Interviewer: This site mixes acidic side chains with hydrophobic ones, so a binder has to cover greasy surface without stranding a charge. The target is the GIY-YIG domain of uncharacterized protein 019R from Invertebrate iridescent virus 6, and the binder is a nanobody, numbered sequentially along its chain.

Target: KIGYIYAIENNLNDEVYIGSTLRTIEERFSEHKASARRRPTCTFHKFMSLHGIEHFKIIELKKIEVNSFFELQALEESYIRDYGSLNTI

Starting nanobody: EVQLVESGGGLVQAGGSLRLSCAASGFTIYRYNTYWYRQAPGKEREWVAAIRFTGSIDYADSVKGRFTISRDNSKNTVYLQMNSLKPEDTAVYYCNVQRKLSGGLKTEYWGQGTQVTVSS

The predicted pose of the binder on its target:
């Protein structure tokens, strides 16, 4: 399986959201934007909604072949710890 | 010991070029967002350019098309290539690195600055 680790950053400040997906990062970004528009219940989606979705962009950090979903999650957790200022711990 | 050291400043005629370096030691520069700022005598420090840990690059409007920020991870160094220099680019140029961790903790370092003087 091919997984992706990505960052969503903005042009207003240095806050970053880290995530992962087994789909394209653009498909995942569309879901984040839709959630921020319609149901911003988590910290990141509230942040996107408050500051304006148009200020955000998604960037691939890592493309990796993984044997399981858990392998991708473990890698994501490491990136969250290092960079994910908008991720809840 | 953590250090940021700027170099590459100097005196240059208008229209000339300089390349500034921001060399990091004691930490890995590409895990940080790196910013160049400048401060002319009697003026407030102003932001010039950024390269983020993601690789995203942004420039202040006053330098777009003339300045290029880049990073060489093997040398742990960020560069600012300054072309088509103007007298108004005269300033002390500072390198700043920032990293915000989950939980809101922020690590920030500044260099001591390098003088750039552009004569007409």
């Amino acid at each position: 399986k091919i997984g992706y680790i990505y960052a969503i950053e903005n042009n207003l400040n240095d806050e970053v959201y880290i995530g992962s997906t087994l789909r394209t990062i653009e498909e995942r970004f569309s879901e984040h934007k839709a959630s921020a528009r319609r149901r911003p219940t988590c910290t990141f989606h509230k942040f996107m909604s408050l500051h304006g979705i148009e200020h955000f962009k998604i960037i691939e950090l890592k493309k990796i072949e993984v044997n399981s979903f858990f392998e991708l999650q473990a890698l994501e957790e490491s990136y969250i710890r290092d960079y994910g200022s908008l991720n809840t711990i | 010991e953590v250090q940021l050291v700027e170099s590459g400043g100097g005196l240059v005629q208008a229209g000339g070029s300089l390349r500034l370096s921001c060399a990091a030691s004691g930490f890995t520069i590409y895990r940080y967002n790196t910013y160049w700022y400048r401060q002319a005598p009697g003026k407030e420090r102003e932001w010039v350019a950024a390269i983020r840990f993601t690789g995203s690059i942004d420039y202040a409007d006053s330098v777009k098309g003339r300045f290029t920020i880049s990073r060489d991870n093997s040398k742990n160094t960020v560069y600012l290539q300054m072309n088509s220099l103007k007298p108004e680019d005269t300033a002390v140029y500072y390198c700043n690195v920032q990293r915000k961790l989950s939980g809101g903790l922020k690590t920030e370092y500044w260099g001591q600055g390098t003088q750039v003087t552009v004569s007409s």

Designer: Every structure and outcome here comes from computation rather than experiment. Each mutant is built on, and compared with, the best design so far, which we call the baseline.

Interviewer: Is the R52F mutant worse at binding than the baseline?

Designer: Yes, it's predicted to be far worse. Arg52 in CDR2 only grazes target Glu9 and Asn10, yet phenylalanine leaves no reliable binding pose. An uncharged ring may suit these polar neighbors poorly.

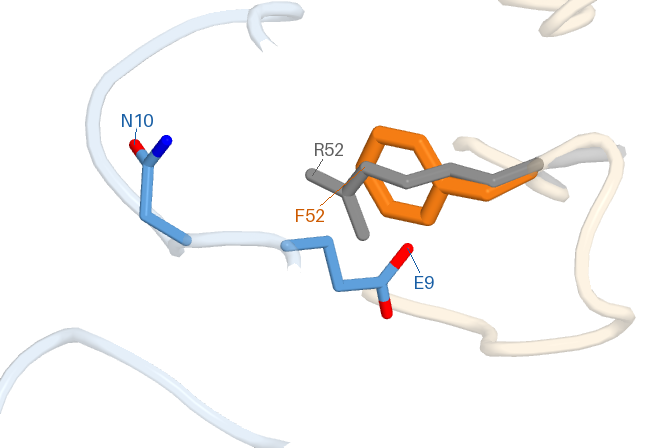
R52F overlaid on the earlier pose near target Glu9 and Asn10, with the old side chain gray, the new one orange and target residues blue. These views use one predicted model apiece and draw its polar contacts as dashes; a bond that most other predictions lack is treated as absent in the text.

Interviewer: Should R52K with K100V bind worse?

Designer: No, about the same in the model, so the baseline stays. Lys52 keeps the positive charge and hydrogen-bonds to the backbone of target Asn10. In CDR3, Val100 still rests on target Ser85 but loses lysine's salt bridge to Glu15, which may be dispensable.

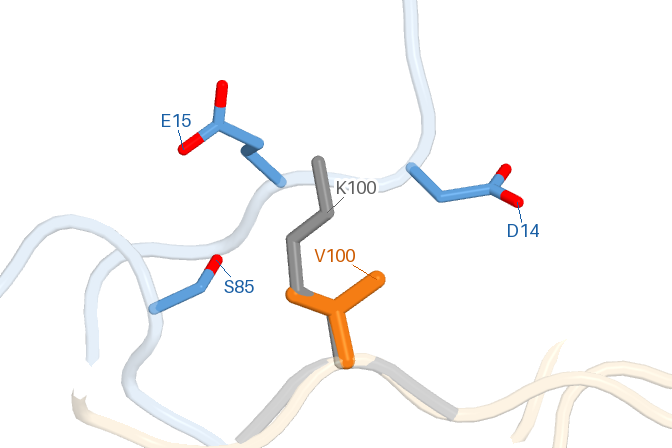
K100V with target Asp14, Glu15 and Ser85.

Interviewer: Suppose I order S56G with R99G. Better or worse?

Designer: Worse; predicted binding drops steeply, with no dependable pose. Ser56 in CDR2 hydrogen-bonds to target Glu9, while Arg99 in CDR3 engages both the charge and backbone of target Asp82. Glycine can replace neither side chain, but this pair can't show which loss matters.

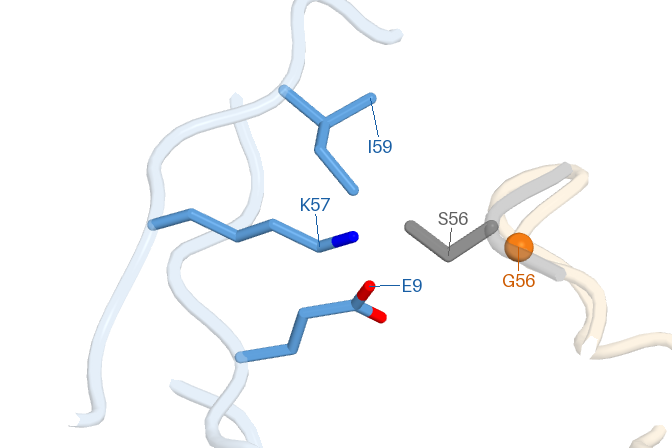
S56G with target Glu9, Lys57 and Ile59.

Interviewer: Should I expect Y35F with S102K to leave binding intact?

Designer: Yes, essentially intact as modelled, and neither is adopted. Without its hydroxyl, position 35 in CDR1 loses its faint contact with target Asp14. In CDR3, Lys102 lies against target Ile80 and Ile89, which serine only brushes, but the pair brings no net gain.

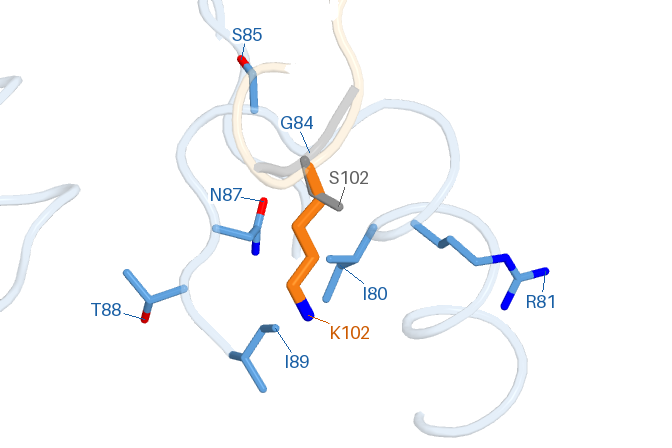
S102K with target Ile80, Ile89 and nearby residues.

Interviewer: Is R52N worse than the baseline?

Designer: Yes, much worse by prediction, with no convincing pose. Asparagine is polar but short and neutral, so arginine's reach or charge near target Glu9 and Asn10 probably matters more than its light contacts suggest.

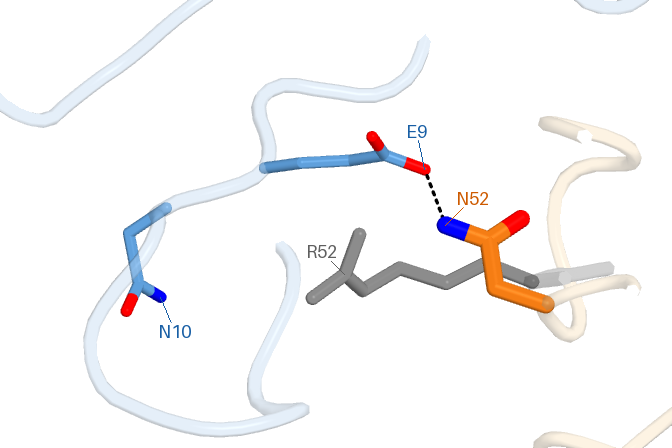
R52N with target Glu9 and Asn10.

Interviewer: We're choosing what to keep. Should K100S with S102P bind worse?

Designer: No, it's expected to bind far better, and becomes the baseline. Ser100 trades the salt bridge to target Glu15 for a hydrogen bond to Asp14. Pro102 settles against target Ile80, Gly84 and Ile89, where serine barely reaches, and binder Arg31 in CDR1 gains packing on target Tyr83. Proline may stiffen the loop while supplying nonpolar surface, though the edits share the credit.

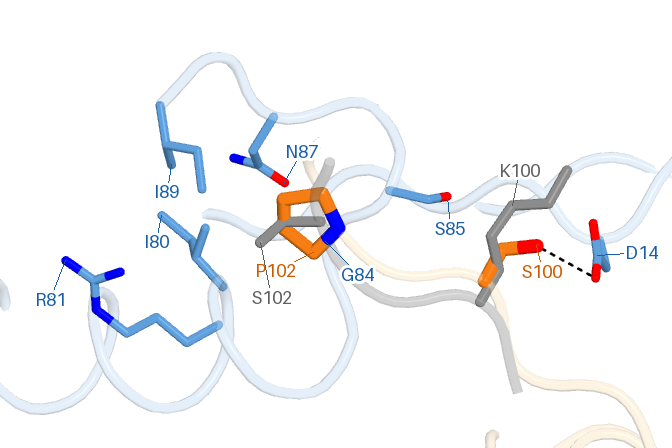
S102P and K100S with target Asp14, Ile80, Gly84 and Ile89.

Interviewer: Does F53Y with T54R bind better or worse?

Designer: Predicted binding falls sharply, and no pose is trustworthy. In the baseline's CDR2, Phe53 sits on target Val16, Leu61 and Tyr83, while Thr54 hydrogen-bonds to target Glu9 and packs against it and Ile59. An added hydroxyl or a bulky arginine could each disturb that fit.

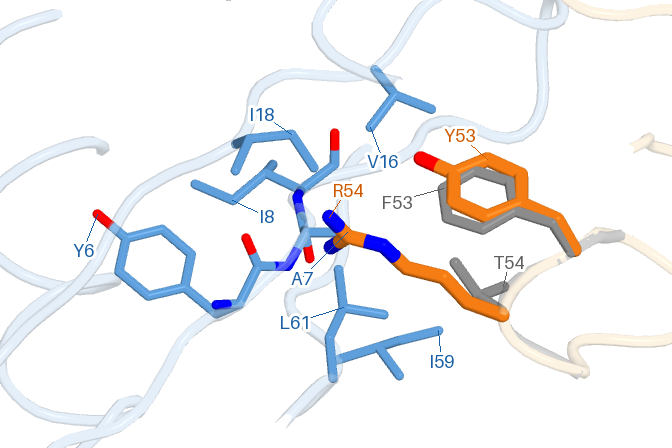
F53Y and T54R overlaid on the earlier pose near target Val16, Ile59 and Leu61.

Interviewer: Would S56T with R99G change binding?

Designer: Yes, greatly for the worse in the model. Thr56 keeps serine's hydrogen bond to target Glu9 and adds packing there, though the bond to Lys57 goes. Gly99 gives up target Asp82 and merely skims Asp14, and binder Arg31 stops packing on target Tyr83. I suspect the missing arginine.

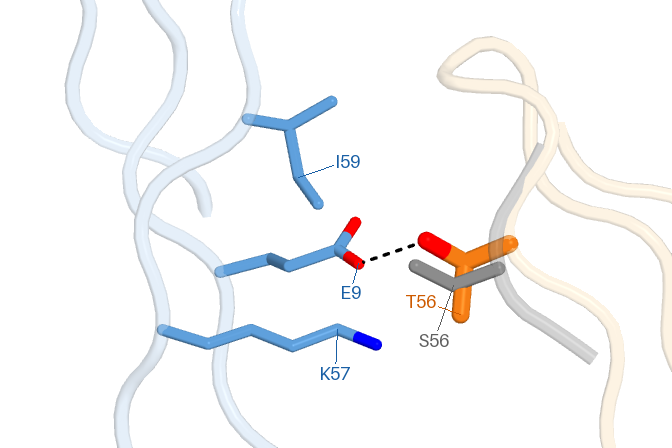
S56T with target Glu9, Lys57 and Ile59.

Interviewer: Is R99G alone worse?

Designer: Yes, it's predicted to be far worse, with no credible pose. Arg99's salt bridge and backbone hydrogen bond to target Asp82 look like an anchor, although glycine may also loosen the loop. This edit could account for both earlier mutants containing it.

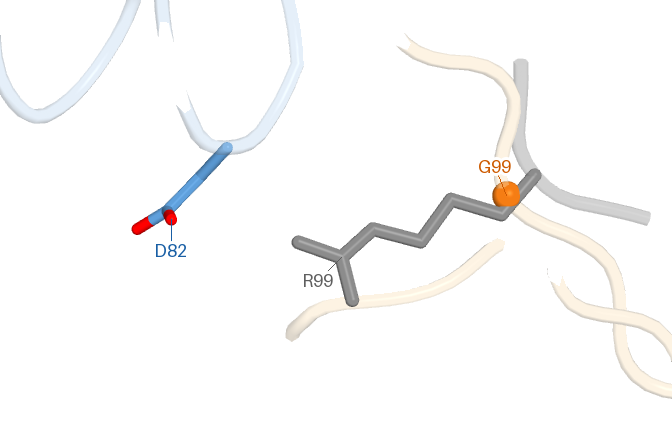
R99G with target Asp82.

Interviewer: Should R52K by itself bind worse?

Designer: No, the computed binding is comparable, and we keep arginine. Lysine replaces glancing contacts around target Glu9 with hydrogen bonds to the backbone of Asn10 and Asn13. Either long, positive side chain seems to serve here.

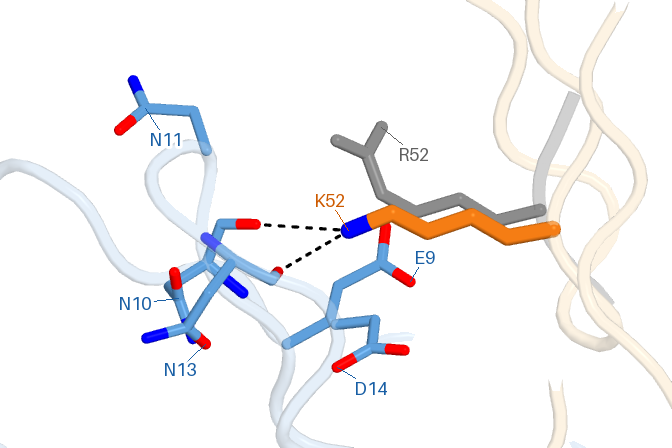
R52K with target Glu9, Asn10 and Asn13.

Interviewer: I'm considering ordering S56T alone. Better or worse?

Designer: Better; predicted binding improves, so it joins the baseline. Threonine retains serine's hydrogen bonds to target Glu9 and Lys57 and also packs against both, presumably thanks to its extra methyl. Binder Arg52 gains a salt bridge to target Glu9 too.

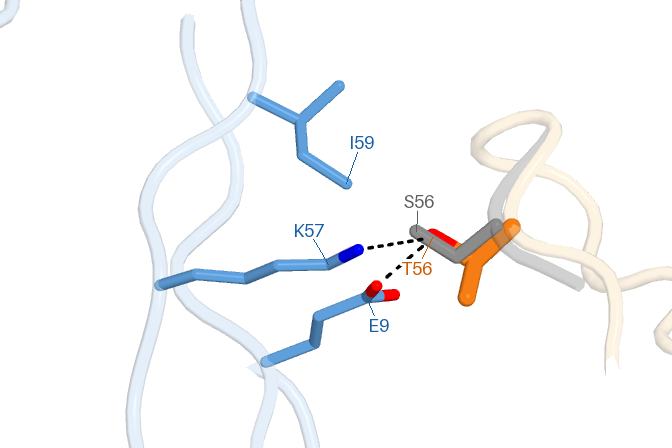
S56T with target Glu9, Lys57 and Ile59.

Interviewer: Should I expect S100K with P102T to change binding?

Designer: Yes, expect it to weaken. Lys100 forms salt bridges to target Asp14 and Glu15, where serine now makes only slight contact. But Thr102 loses proline's close fit against target Ile80, Arg81, Gly84 and Ile89. The added charge pairs apparently don't compensate.

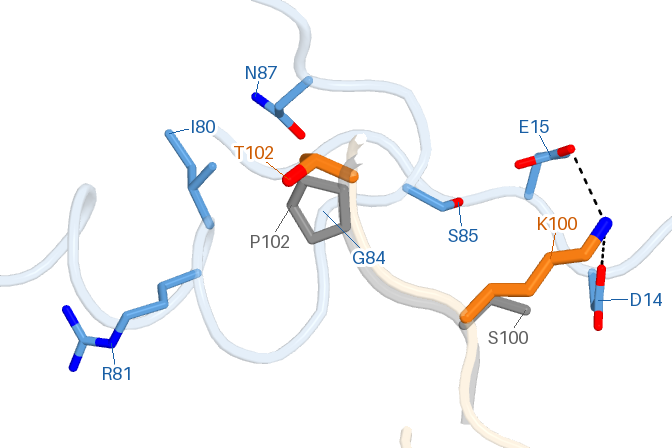
P102T and S100K with target Asp14, Glu15, Ile80 and Gly84.

Interviewer: Is F53Y alone worse than the baseline?

Designer: Yes, far worse as modelled, without a reliable pose. Tyrosine adds only a hydroxyl, but the patch formed by target Val16, Leu61 and Tyr83 may offer it neither room nor a partner. T54R's own effect remains unknown.

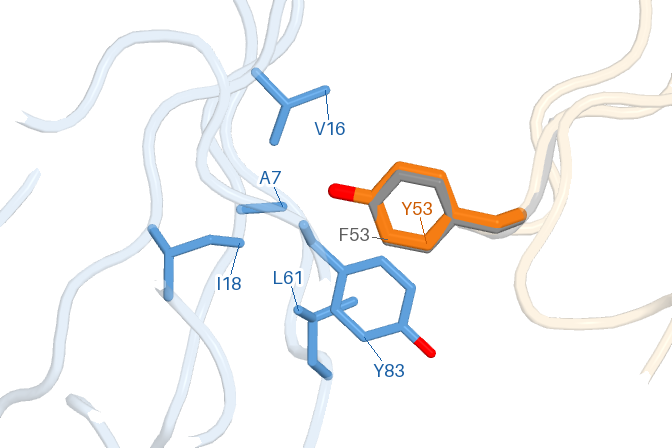
F53Y overlaid on the earlier pose near target Val16, Leu61 and Tyr83.

Interviewer: Should N33L with P102R bind worse?

Designer: Yes, the prediction is worse. Leu33 in CDR1 presses on target Asp14, which asparagine hardly meets. Arg102 packs on target Ile80, Asn87 and Ile89, makes a salt bridge to Glu77 and hydrogen-bonds to Thr88's backbone. However, binder Arg52 loses its bridge to target Glu9, and binder Arg99 and Leu101 lose their bridge and packing at target Asp82. The new contacts may come at the expense of established ones.

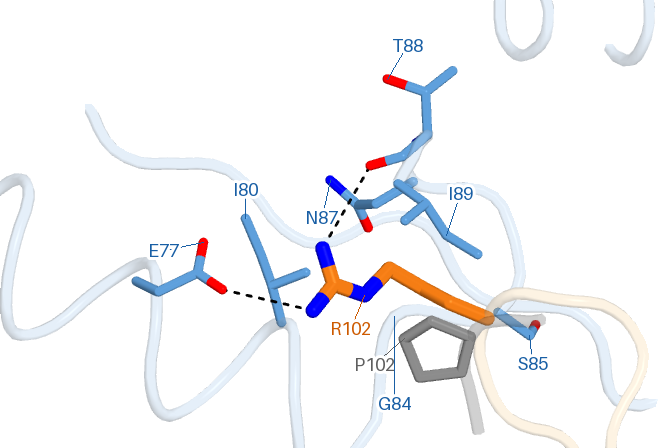
P102R with target Glu77, Ile80, Thr88 and Ile89.

Interviewer: If I order T54S, does it bind better or worse?

Designer: Worse; modelled binding drops. Serine keeps the hydrogen bond to target Glu9 but loses threonine's packing on Glu9 and Ile59, suggesting that the methyl matters. Binder Arg52 also loses its bridge to target Glu9, and binder Pro102 its packing on target Arg81.

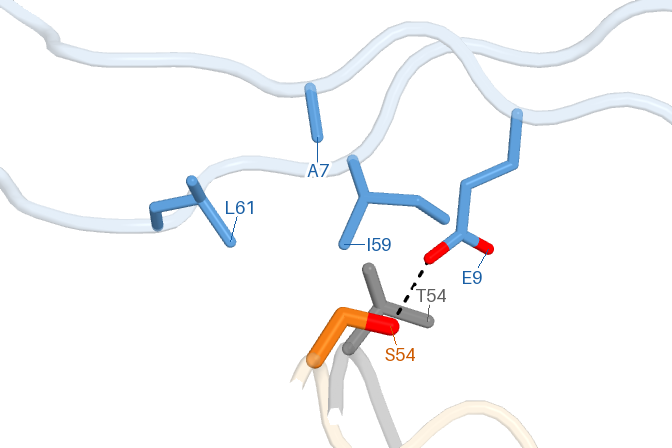
T54S with target Glu9, Ile59 and Leu61.

Interviewer: Would P102G leave binding intact?

Designer: No, it's predicted to weaken it. Glycine gives up proline's packing around target Ile80 and only grazes Ser85, Thr88 and Ile89. At target Asp82, binder Arg99's salt bridge and Leu101's packing disappear as well, so proline probably helps hold its CDR3 neighbors in place.

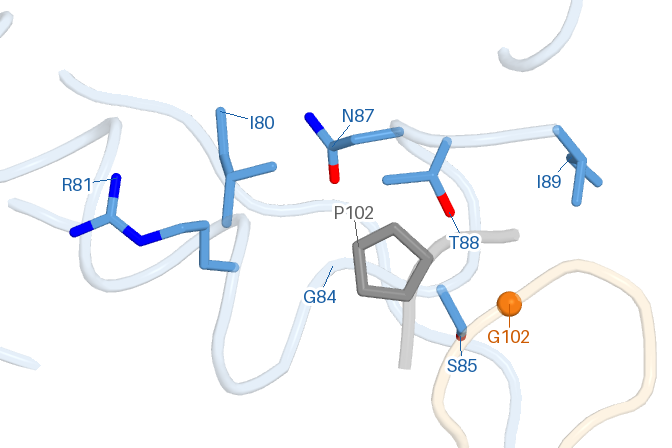
P102G with target Ile80, Ser85, Thr88 and Ile89.

Interviewer: Is Q98R worse than the baseline?

Designer: No, it's predicted to be better, and we carry it forward. Gln98 in CDR3 scarcely reaches target Asp14, whereas the longer, positive arginine forms a salt bridge with it. Binder Asn33 and Tyr35 now hydrogen-bond to that aspartate too, and binder Lys106 pairs with target Glu15. These gains seem to outweigh binder Arg52 losing its bridge to target Glu9.

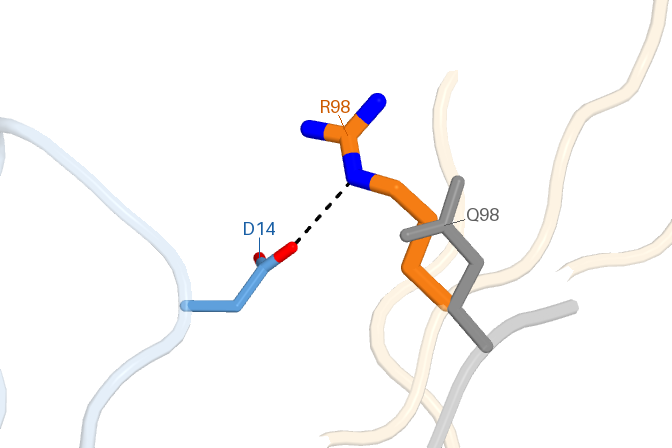
Q98R with target Asp14.

Interviewer: Should R31K with R52S bind worse?

Designer: Yes, far worse in the model. Lys31 preserves arginine's salt bridge to target Asp82 and packing on Tyr83. Ser52 hydrogen-bonds to target Glu9 but gives up arginine's bonds to the backbone of Asn10 and Asn13. That makes position 52 the likelier cause, though the edits aren't separated.

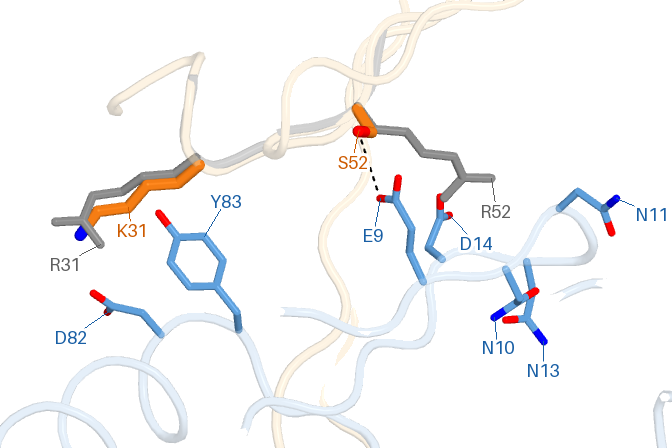
R52S and R31K with target Glu9, Asn10, Asn13, Asp82 and Tyr83.

Interviewer: Does R52K with P102L bind better or worse?

Designer: Much worse by prediction, with no dependable pose. The baseline's Arg52 bonds to the target backbone at Asn10 and Asn13, while Pro102 fits against target Ile80, Arg81 and Gly84. Lysine is tolerated at 52 in earlier baselines, so I suspect leucine, which is nonpolar but lacks proline's backbone constraint.

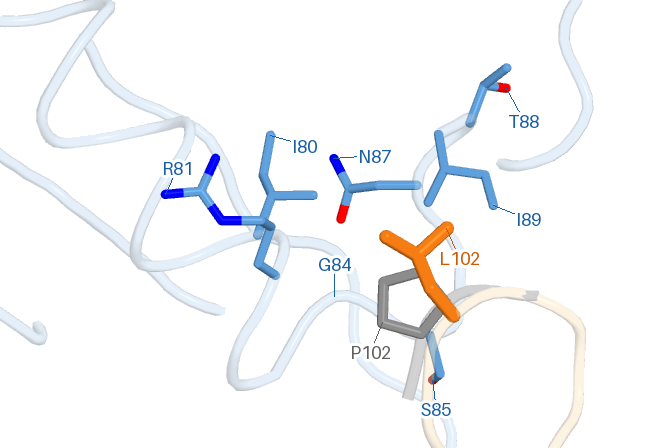
P102L overlaid on the earlier pose near target Ile80, Arg81 and Gly84.

Interviewer: Which design comes out best overall?

Designer: The one carrying S56T, Q98R, K100S and S102P. It's predicted to bind far better than the start, and its interface is modelled with confidence.

Final nanobody: EVQLVESGGGLVQAGGSLRLSCAASGFTIYRYNTYWYRQAPGKEREWVAAIRFTGTIDYADSVKGRFTISRDNSKNTVYLQMNSLKPEDTAVYYCNVRRSLPGGLKTEYWGQGTQVTVSS

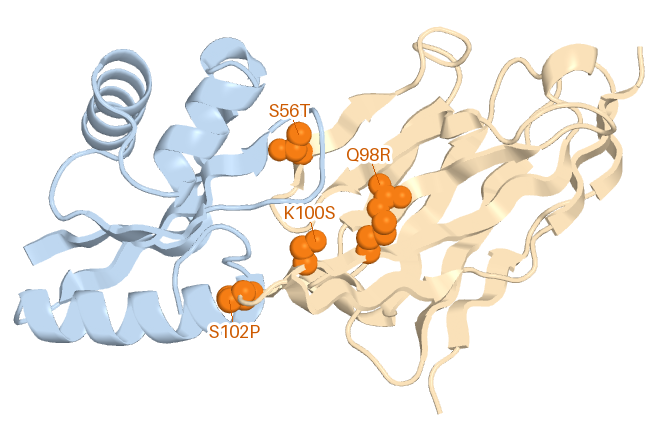
The final complex, with the target pale blue, the binder pale orange and side chains that differ from the start as orange spheres.

Interviewer: So what does this target want from a binder?

Designer: The predictions favor well-placed positive charges around closely fitted nonpolar contacts. Binder Arg99 and Arg31 meet target Asp82, with binder Leu101 packed alongside. Binder Arg98, supported by Asn33 and Tyr35, meets target Asp14, and binder Lys106 meets target Glu15. Position 52 prefers a long, positive side chain that reaches the target backbone at Asn10 and Asn13.

For packing, they favor binder Phe53 on target Val16, Leu61 and Tyr83, and threonines at 54 and 56, which offer target Glu9 both a hydroxyl and nonpolar surface. Binder Pro102 suits the surface around target Ile80, in a design with serine at 100.

They argue against a hydroxyl on Phe53, neutral residues at 52, glycine at 99, trimming Thr54 and replacing Pro102. An extra salt bridge alone is no assurance of better predicted binding, especially when existing contacts are lost along the way.